Designing an antibody against a Mesorhizobium DUF2285 protein

The target is the DUF2285 domain-containing protein from Mesorhizobium sp., possibly just one domain of it.

Target sequence: MEDEDWIDNEAPELAGVTPYDVAHFPTYVVLLMAQDKGIDWRKVARATLNIDPERQPERARRVWASHLARARWLATSGCDRLRSDLLQ

Starting antibody Fv, numbered sequentially along each chain: VH: QVQLVQSGAEVRKPGASVTVSCKTSGYTVTKLNIVWVRQAPGQGLEWMGVIVFKNGFTYFAQKFKGRVTLTRDTSTSTVFMELSSLRSDDTAIYYCARQYFFKYGGRTVSHLDFWGQGTLVTVSS VL: DIVMTQSPLSLPVTPGEAASISCRSSQSVQNSKGTSLLDWYLQKPGQSPQLLIYLASKRYTGVPHRFSGSGSGTEFTLKISRVEAEDVGVYYCMQSVQYPTFGQGTKVEIK

Predicted structure:
């Protein structure tokens, strides 16, 4: 299976860190950094999530928004490890 | 096909460190996480942590944070688990296992489909 | 942490007899699609654990059909329809809806 099948249409919503989250820590870091820099979500979807926002606008938005929300939750309350990686 | 071969038994004194290796072969390129599980004598299985082989990211059970280090060497397809500040209750068999990811019902899920043979670490004064 | 509780902890059986092992979780092990992320492992004497059942009810490759899993949410059962000598060992349930935790194990022995 290719890396693109790796990303789910929605990130986990569970209160604990999941195996999916651990596998996607690098993606979460990039999403948070891009948000801090004000990078257009369409560019992030194409470059980081490998989803063409012109061909799949609804999917691109859904994946980006849900994984960014998950990353924020992990960074602020859900995972000290992710918080530590962002500071480096 | 897929094999996880671990290093041999170790004996240590309290306060020392130990490193256990887990060499992998026969792999699926994109879905290799290595989980570490231990089993004290007469006891059940206890999850310790995981390393994402592709990029080296790690996550640990809270009980082991600060004492366990996981690293990997991509050129030899080997993962290393180091446990420091050893105590007598760290005596256990230590297993590595492959965490394999696949799609089911529109979600990515996983299971531990291949296990190493185990490495006995004995901590005694 | 999600606590996994197995019963019985010891299960002596006569060859050819059916066996049933229970696993309960302290909270739901379902993902957002209702899939129960509950696996069963067998550790035969002197061996590493091996995967038997995943996603509560699916047999792993090469696992005999006498093994079956059922349940959802917080309550799960592993059944062996006719126990054979090679089925001796310790059976563990494990959840992976979060970072993994195991039940304490059920030792199946021939009496």
């Amino acid at each position: 299976m290719e890396d693109e099948d790796w990303i789910d249409n929605e990130a986990p919503e569970l209160a604990g860190v999941t195996p999916y989250d651990v596998a996607h820590f690098p993606t979460y870091v990039v999403l948070l950094m891009a948000q801090d820099k004000g990078i257009d979500w369409r560019k992030v979807a194409r470059a980081t999530l490998n989803i063409d926002p012109e061909r799949q606008p609804e999917r691109a938005r859904r994946v980006w928004a849900s994984h960014l929300a998950r990353a924020r939750w992990l960074a602020t309350s859900g995972c000290d490890r992710l918080r530590s990686d962002l500071l480096q | 096909q897929v094999q996880l071969v671990q290093s041999g038994a170790e004996v240590r004194k309290p306060g020392a460190s130990v490193t256990v290796s887990c060499k992998t072969s026969g792999y699926t390129v994109t879905k290799l996480n290595i989980v570490w599980v231990r089993q004290a004598p007469g006891q059940g299985l206890e999850w310790m942590g995981v390393i994402v082989f592709k990029n080296g990211f790690t996550y640990f059970a809270q009980k082991f944070k600060g004492r366990v280090t996981l690293t990997r060497d991509t050129s030899t397809s080997t993962v290393f688990m180091e446990l420091s500040s050893l105590r007598s209750d760290d005596t256990a068999i230590y297993y590595c296992a492959r965490q394999y990811f696949f799609k089911y019902g529109g979600r990515t899920v996983s299971h531990l489909d291949f296990w190493g043979q185990g490495t006995l670490v004995t901590v005694s004064s | 942490d999600i606590v996994m509780t197995q019963s019985p902890l010891s299960l002596p059986v006569t060859p050819g007899e059916a066996a049933s092992i229970s696993c309960r979780s302290s909270q739901s092990v379902q993902n957002s699609k209702g899939t129960s992320l509950l696996d069963w492992y067998l550790q035969k004497p002197g061996q590493s654990p091996q995967l038997l059942i995943y996603l509560a009810s699916k047999r792993y490759t090469g696992v005999p059909h006498r093994f079956s899993g059922s349940g959802s949410g917080t309550e799960f059962t592993l059944k062996i329809s006719r126990v054979e000598a090679e089925d001796v060992g310790v059976y563990y349930c494990m959840q992976s809806v979060q970072y993994p935790t195991f039940g304490q194990g059920t030792k199946v022995e021939i009496k």

All structures and outcomes here are computed predictions, not experimental measurements.

What does the replacement heavy-chain F101Y do, adding a hydroxyl to a CDR-H3 ring that rests against the target's W6, P19 and A23? The candidate ranks lower than the starting design, which remains the incumbent. Tyrosine keeps those contacts and adds a hydrogen bond to the P19 backbone. Perhaps that bond does not repay the cost of burying a polar group among nonpolar neighbors.

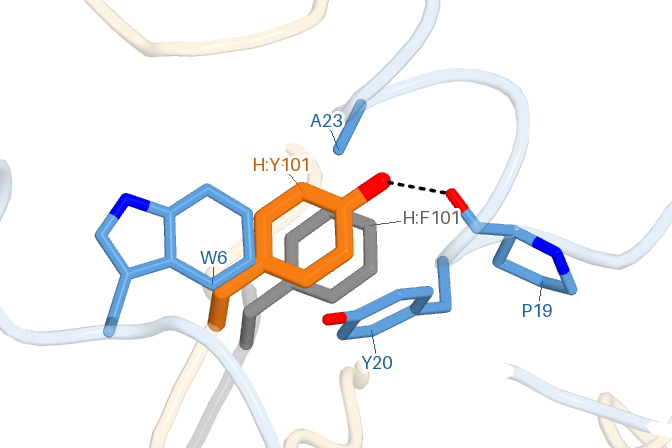
Heavy-chain F101Y beside the target's W6, P19, Y20 and A23, with the old side chain gray, the new one orange and target residues blue. Only one of the repeated predictions is pictured each time, with dashes for its possible hydrogen bonds; a bond that most other predictions lack is treated as absent in the text.

How does heavy-chain F101I fare together with heavy-chain T30S and K31D? In CDR-H1, T30 has no lasting contact and K31 lies against the target's M1. The combination is predicted to be very harmful, and no reliable binding arrangement emerges. Losing the ring or adding negative charge near the target's acidic N-terminus could be responsible, but the effects cannot be separated.

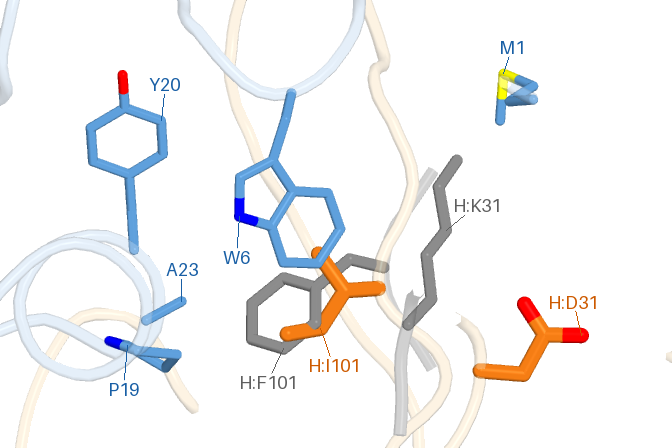
Heavy-chain F101I and K31D, overlaid on the earlier design's pose, with the target's M1, W6, P19, Y20 and A23.

What follows from light-chain Y99W, where the CDR-L3 tyrosine makes a backbone-to-backbone hydrogen bond with the target's V17? The ranking hardly moves, and the incumbent stays. Tryptophan keeps the bond, which needs no particular side chain. Heavy-chain Y59 also reaches the target's L82 and light-chain P100 meets its P19, without evident benefit.

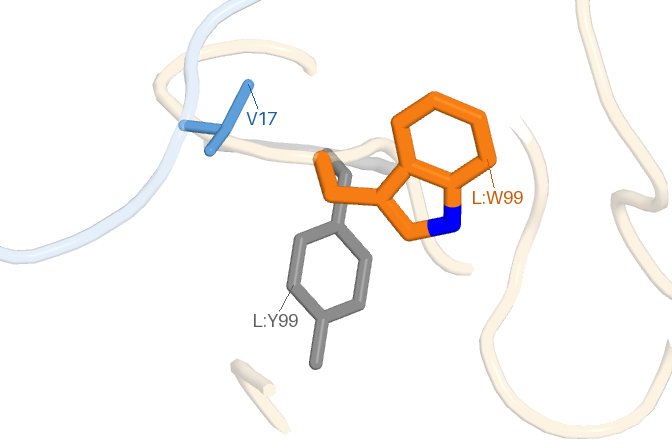
Light-chain Y99W next to the target's V17.

And heavy-chain K31V alone, trading the lysine on the target's M1 for a short nonpolar group? It is predicted to be harmless but no improvement, so it is not kept. Valine settles against the target's E4 and W6, and heavy-chain T108 also meets W6. A positive charge at position 31 seems dispensable.

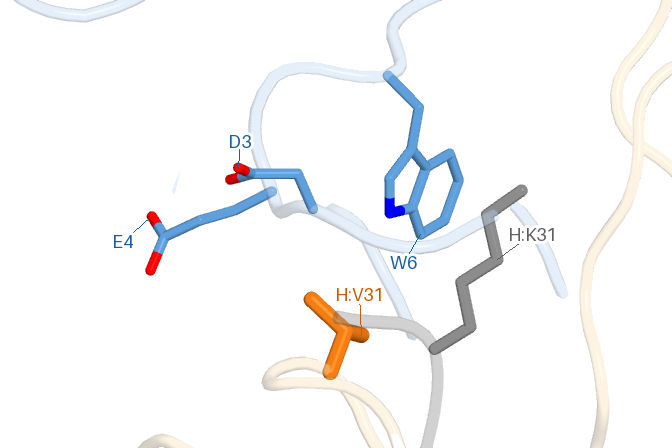
Heavy-chain K31V near the target's D3, E4 and W6, with the old binder overlaid on the new pose.

What happens when heavy-chain Y59L, R107P and S110A join light-chain V97R? Y59, in CDR-H2, covers the target's V17, V22, F25 and C79. R107, in CDR-H3, forms a salt bridge with the target's D8, lies against E10 and hydrogen-bonds to its backbone. S110 grazes the target's P19, and V97, in CDR-L3, grazes L14, T18 and P19. This candidate ranks far lower, and its placement on the target is uncertain. Removing both a broad aromatic contact and a charge pair is a plausible cause, though no single replacement can be blamed.

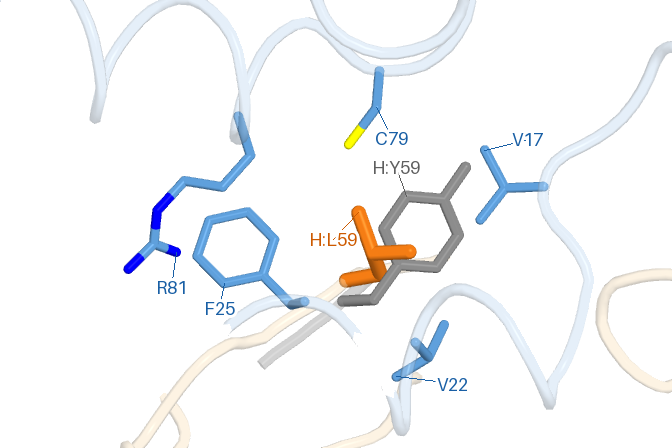
Heavy-chain Y59L with the target's V17, V22, F25, C79 and R81.

What about heavy-chain F101Q alone, putting an amide where the ring meets the target's W6, P19 and A23? It is predicted to weaken binding greatly, and the complex has no dependable geometry. Taken with the tyrosine result, this suggests that the patch prefers a large, fully nonpolar partner.

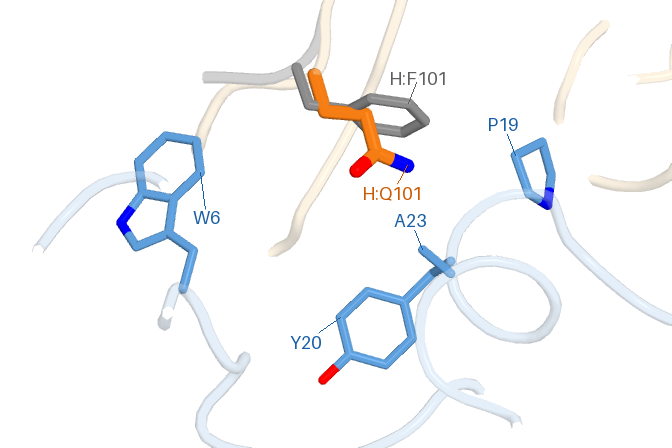
Heavy-chain F101Q among the target's W6, P19, Y20 and A23.

Where do heavy-chain Y59N, G106Y and R107Y lead? They alter the tyrosine on the target's V17, V22, F25 and C79, a glycine skimming its D8, and the arginine holding D8 and E10. The set is computed to be strongly unfavorable. N59 retains only V22, while both new tyrosines merely brush D8, with Y106 also near N9. Heavy-chain T108 gains the target's W6, but the lost packing and salt bridge probably matter more.

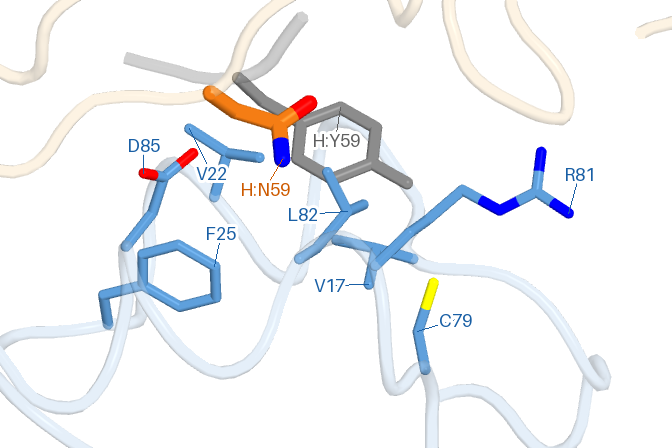
Heavy-chain Y59N with the target's V17, V22, F25, C79, R81, L82 and D85.

How much does heavy-chain S110K matter, given that this CDR-H3 serine only grazes the target's P19? The candidate ranks far lower, with no trustworthy pose. The old contact does not explain so large a drop. Possibly a long, charged side chain has no room here or distorts the loop.

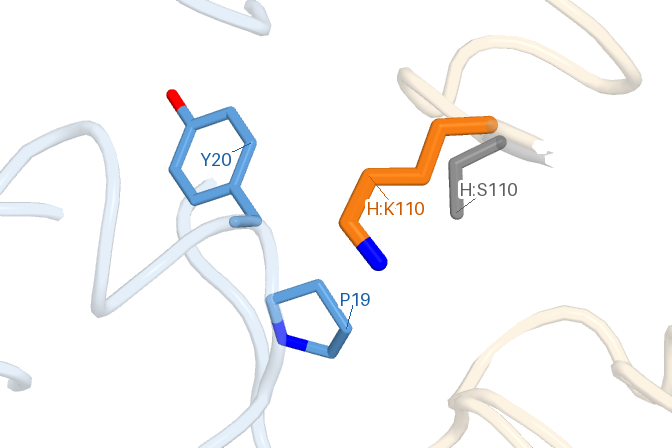
Heavy-chain S110K near the target's P19 and Y20.

What comes of heavy-chain N33H, V52L and Q99E together? N33, in CDR-H1, just reaches the target's A23, V52, in CDR-H2, sits on its V22, and Q99, in CDR-H3, skims its P19. They are predicted to strengthen binding, and this candidate becomes the incumbent. H33 now presses on A23, L52 spans V22 and A23, and E99 still only skims P19. Fuller packing against this helix is a likely reason, although the credit belongs to the group.

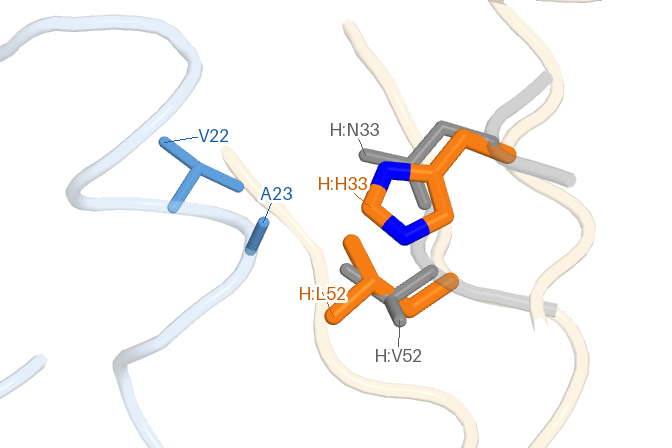
Heavy-chain V52L and N33H facing the target's V22 and A23.

What is the effect of light-chain V97H, at a valine loosely bordering the target's L14, T18 and P19? It ranks about level with the incumbent and is set aside. Histidine makes firmer contact with L14, but that exchange apparently adds little.

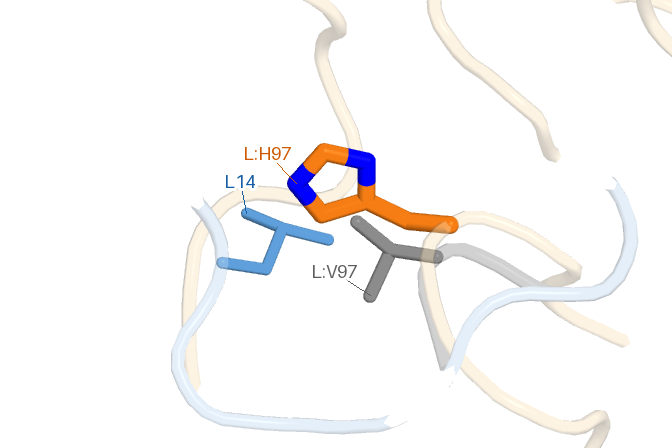
Light-chain V97H beside the target's L14.

What if light-chain Q98G removes the CDR-L3 side chain lying against the target's G16? The replacement is computed to be neutral, leaving the incumbent in place. Glycine only brushes the target's L14, V17 and P19, while heavy-chain R107 gains packing on its D8. The glutamine seems to contribute little.

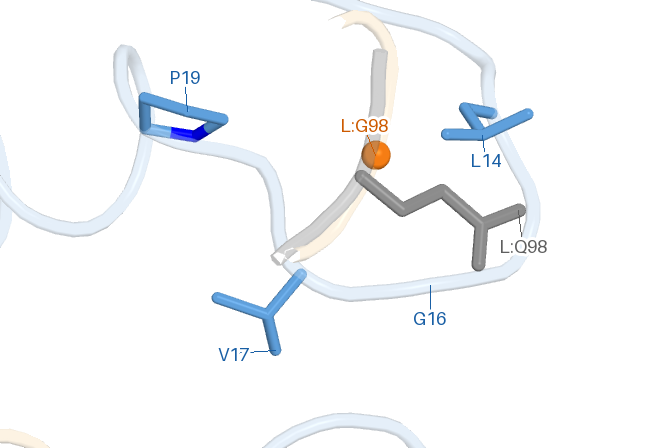
Light-chain Q98G with the target's L14, G16, V17 and P19.

How do heavy-chain F57L and F101M work with light-chain Y99F? In the incumbent, F57 of CDR-H2 contacts the target's V22, F25 and R81, F101 contacts P19 and A23, and Y99 bonds to the V17 backbone. The trio is predicted to be harmful and is dropped. L57 meets F25 and P26, M101 meets P19, Y20 and A23, and F99 keeps the backbone bond. Heavy-chain H33 loses the target's A23, and heavy-chain R107 moves its salt bridge from D8 to E10. Flexible chains may fit these surfaces less well than flat rings, but neither ring is tested alone here.

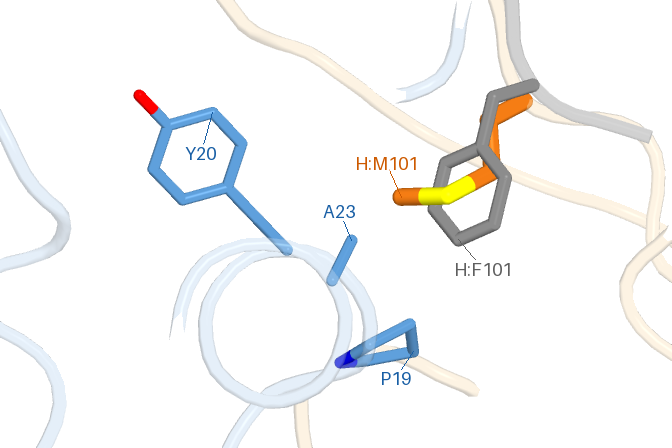
Heavy-chain F101M against the target's P19, Y20 and A23.

What does heavy-chain T108H change? This CDR-H3 threonine rests on the target's Y20 and hydrogen-bonds to D8 through both backbone and side chain. The replacement is computed to be favorable and is carried forward. Histidine preserves those interactions, packs against the target's W6 and hydrogen-bonds to its D5 backbone. The benefit may come from keeping a polar partner for D8 while engaging more of the surrounding loop.

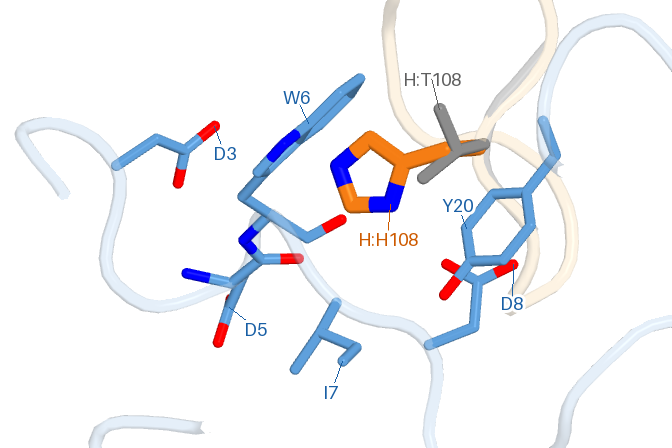
Heavy-chain T108H with the target's D3, D5, W6, I7, D8 and Y20.

What about light-chain S32N, at a CDR-L1 serine with no consistent target contact? The ranking is essentially unchanged, so the incumbent stands. Asparagine hydrogen-bonds to the target's E13 backbone and lies against L14, but heavy-chain R107 loses its salt bridge with the target's D8. Gain and loss may cancel.

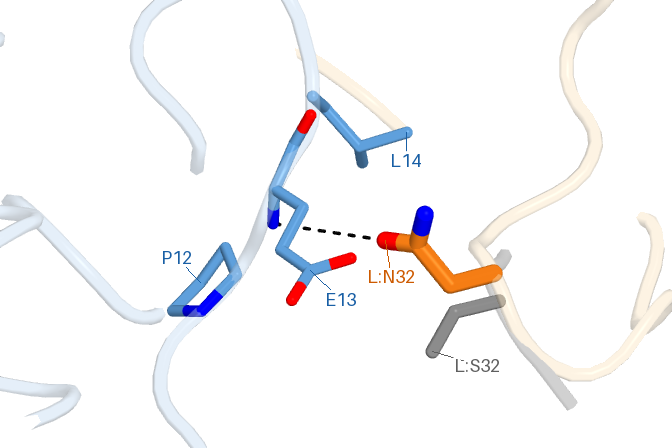
Light-chain S32N near the target's P12, E13 and L14.

How does light-chain S32N fare alongside light-chain Q98M and Y99Q and heavy-chain H108S? S32 is still free, Q98 sits on the target's G16, Y99 bonds to its V17 backbone, and H108 engages its D5, W6, D8 and Y20. This candidate ranks higher and becomes the incumbent. S108 gives up the D5 bond but keeps the rest. N32 engages E13 and L14, M98 covers A15 and G16, and Q99 only grazes V17. Heavy-chain K103 forms a salt bridge with the target's D8 as heavy-chain R107 switches to E10, and heavy-chain F57 picks up V22. Broader coverage of the target's E13 to G16 stretch and better-shared charge pairing may explain the gain, which no one replacement can claim.

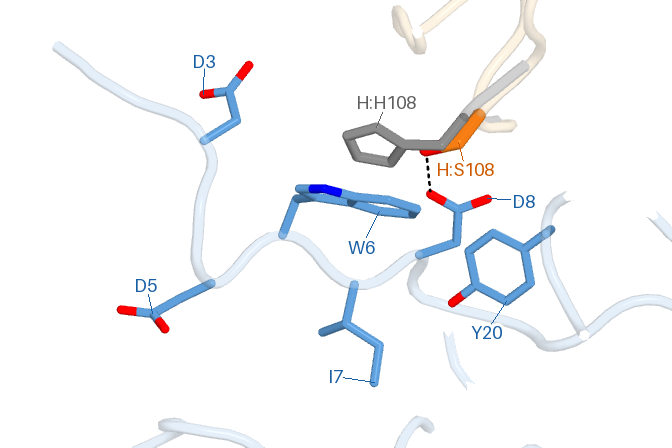
Heavy-chain H108S with the target's D3, D5, W6, I7, D8 and Y20.

That candidate is the best overall, ranking far higher than the start, with a confidently predicted interface. It carries heavy-chain N33H, V52L, Q99E and T108S, and light-chain S32N, Q98M and Y99Q.

Final sequence: VH: QVQLVQSGAEVRKPGASVTVSCKTSGYTVTKLHIVWVRQAPGQGLEWMGVILFKNGFTYFAQKFKGRVTLTRDTSTSTVFMELSSLRSDDTAIYYCAREYFFKYGGRSVSHLDFWGQGTLVTVSS VL: DIVMTQSPLSLPVTPGEAASISCRSSQSVQNNKGTSLLDWYLQKPGQSPQLLIYLASKRYTGVPHRFSGSGSGTEFTLKISRVEAEDVGVYYCMQSVMQPTFGQGTKVEIK

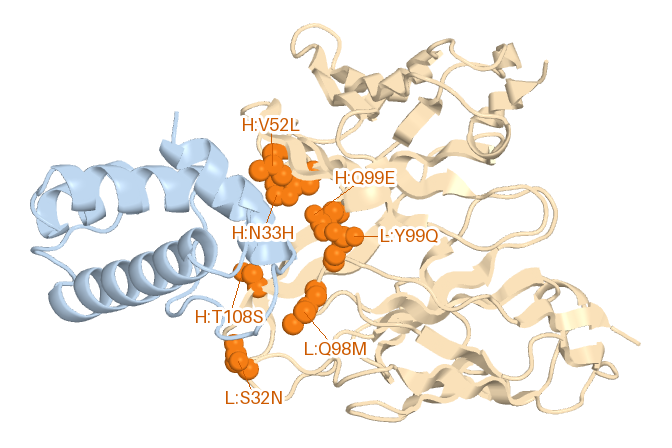
The whole final complex, with the target pale blue, the binder pale orange and side chains that differ from the start as orange spheres.

So what does this target want from a binder? The predictions favor nonpolar cover for its helical face. The clearest case is phenylalanine at heavy-chain 101, against the target's W6, P19, Y20 and A23. On evidence from combined replacements, they also favor the rings of heavy-chain F57 and Y59 over the target's V22 and F25, with heavy-chain H33 and L52 filling in around A23.

Along the target's acidic loop, the favored design offers positive charge from heavy-chain K103 and R107 to D8 and E10, plus a hydrogen-bonding side chain at heavy-chain 108 for D8, such as histidine or, in the final combination, serine. Heavy-chain T28 and T30 hydrogen-bond to the target's E2, and heavy-chain T58 to its R81. Light-chain N32 and M98 extend the interface, though light-chain 32, 97, 98 and 99 each accept a single replacement with little effect.

The predictions argue against polar groups at heavy-chain 101, lysine at heavy-chain 110, and replacing heavy-chain Y59 and R107 together. An added hydrogen bond or contact does not by itself make a design rank higher.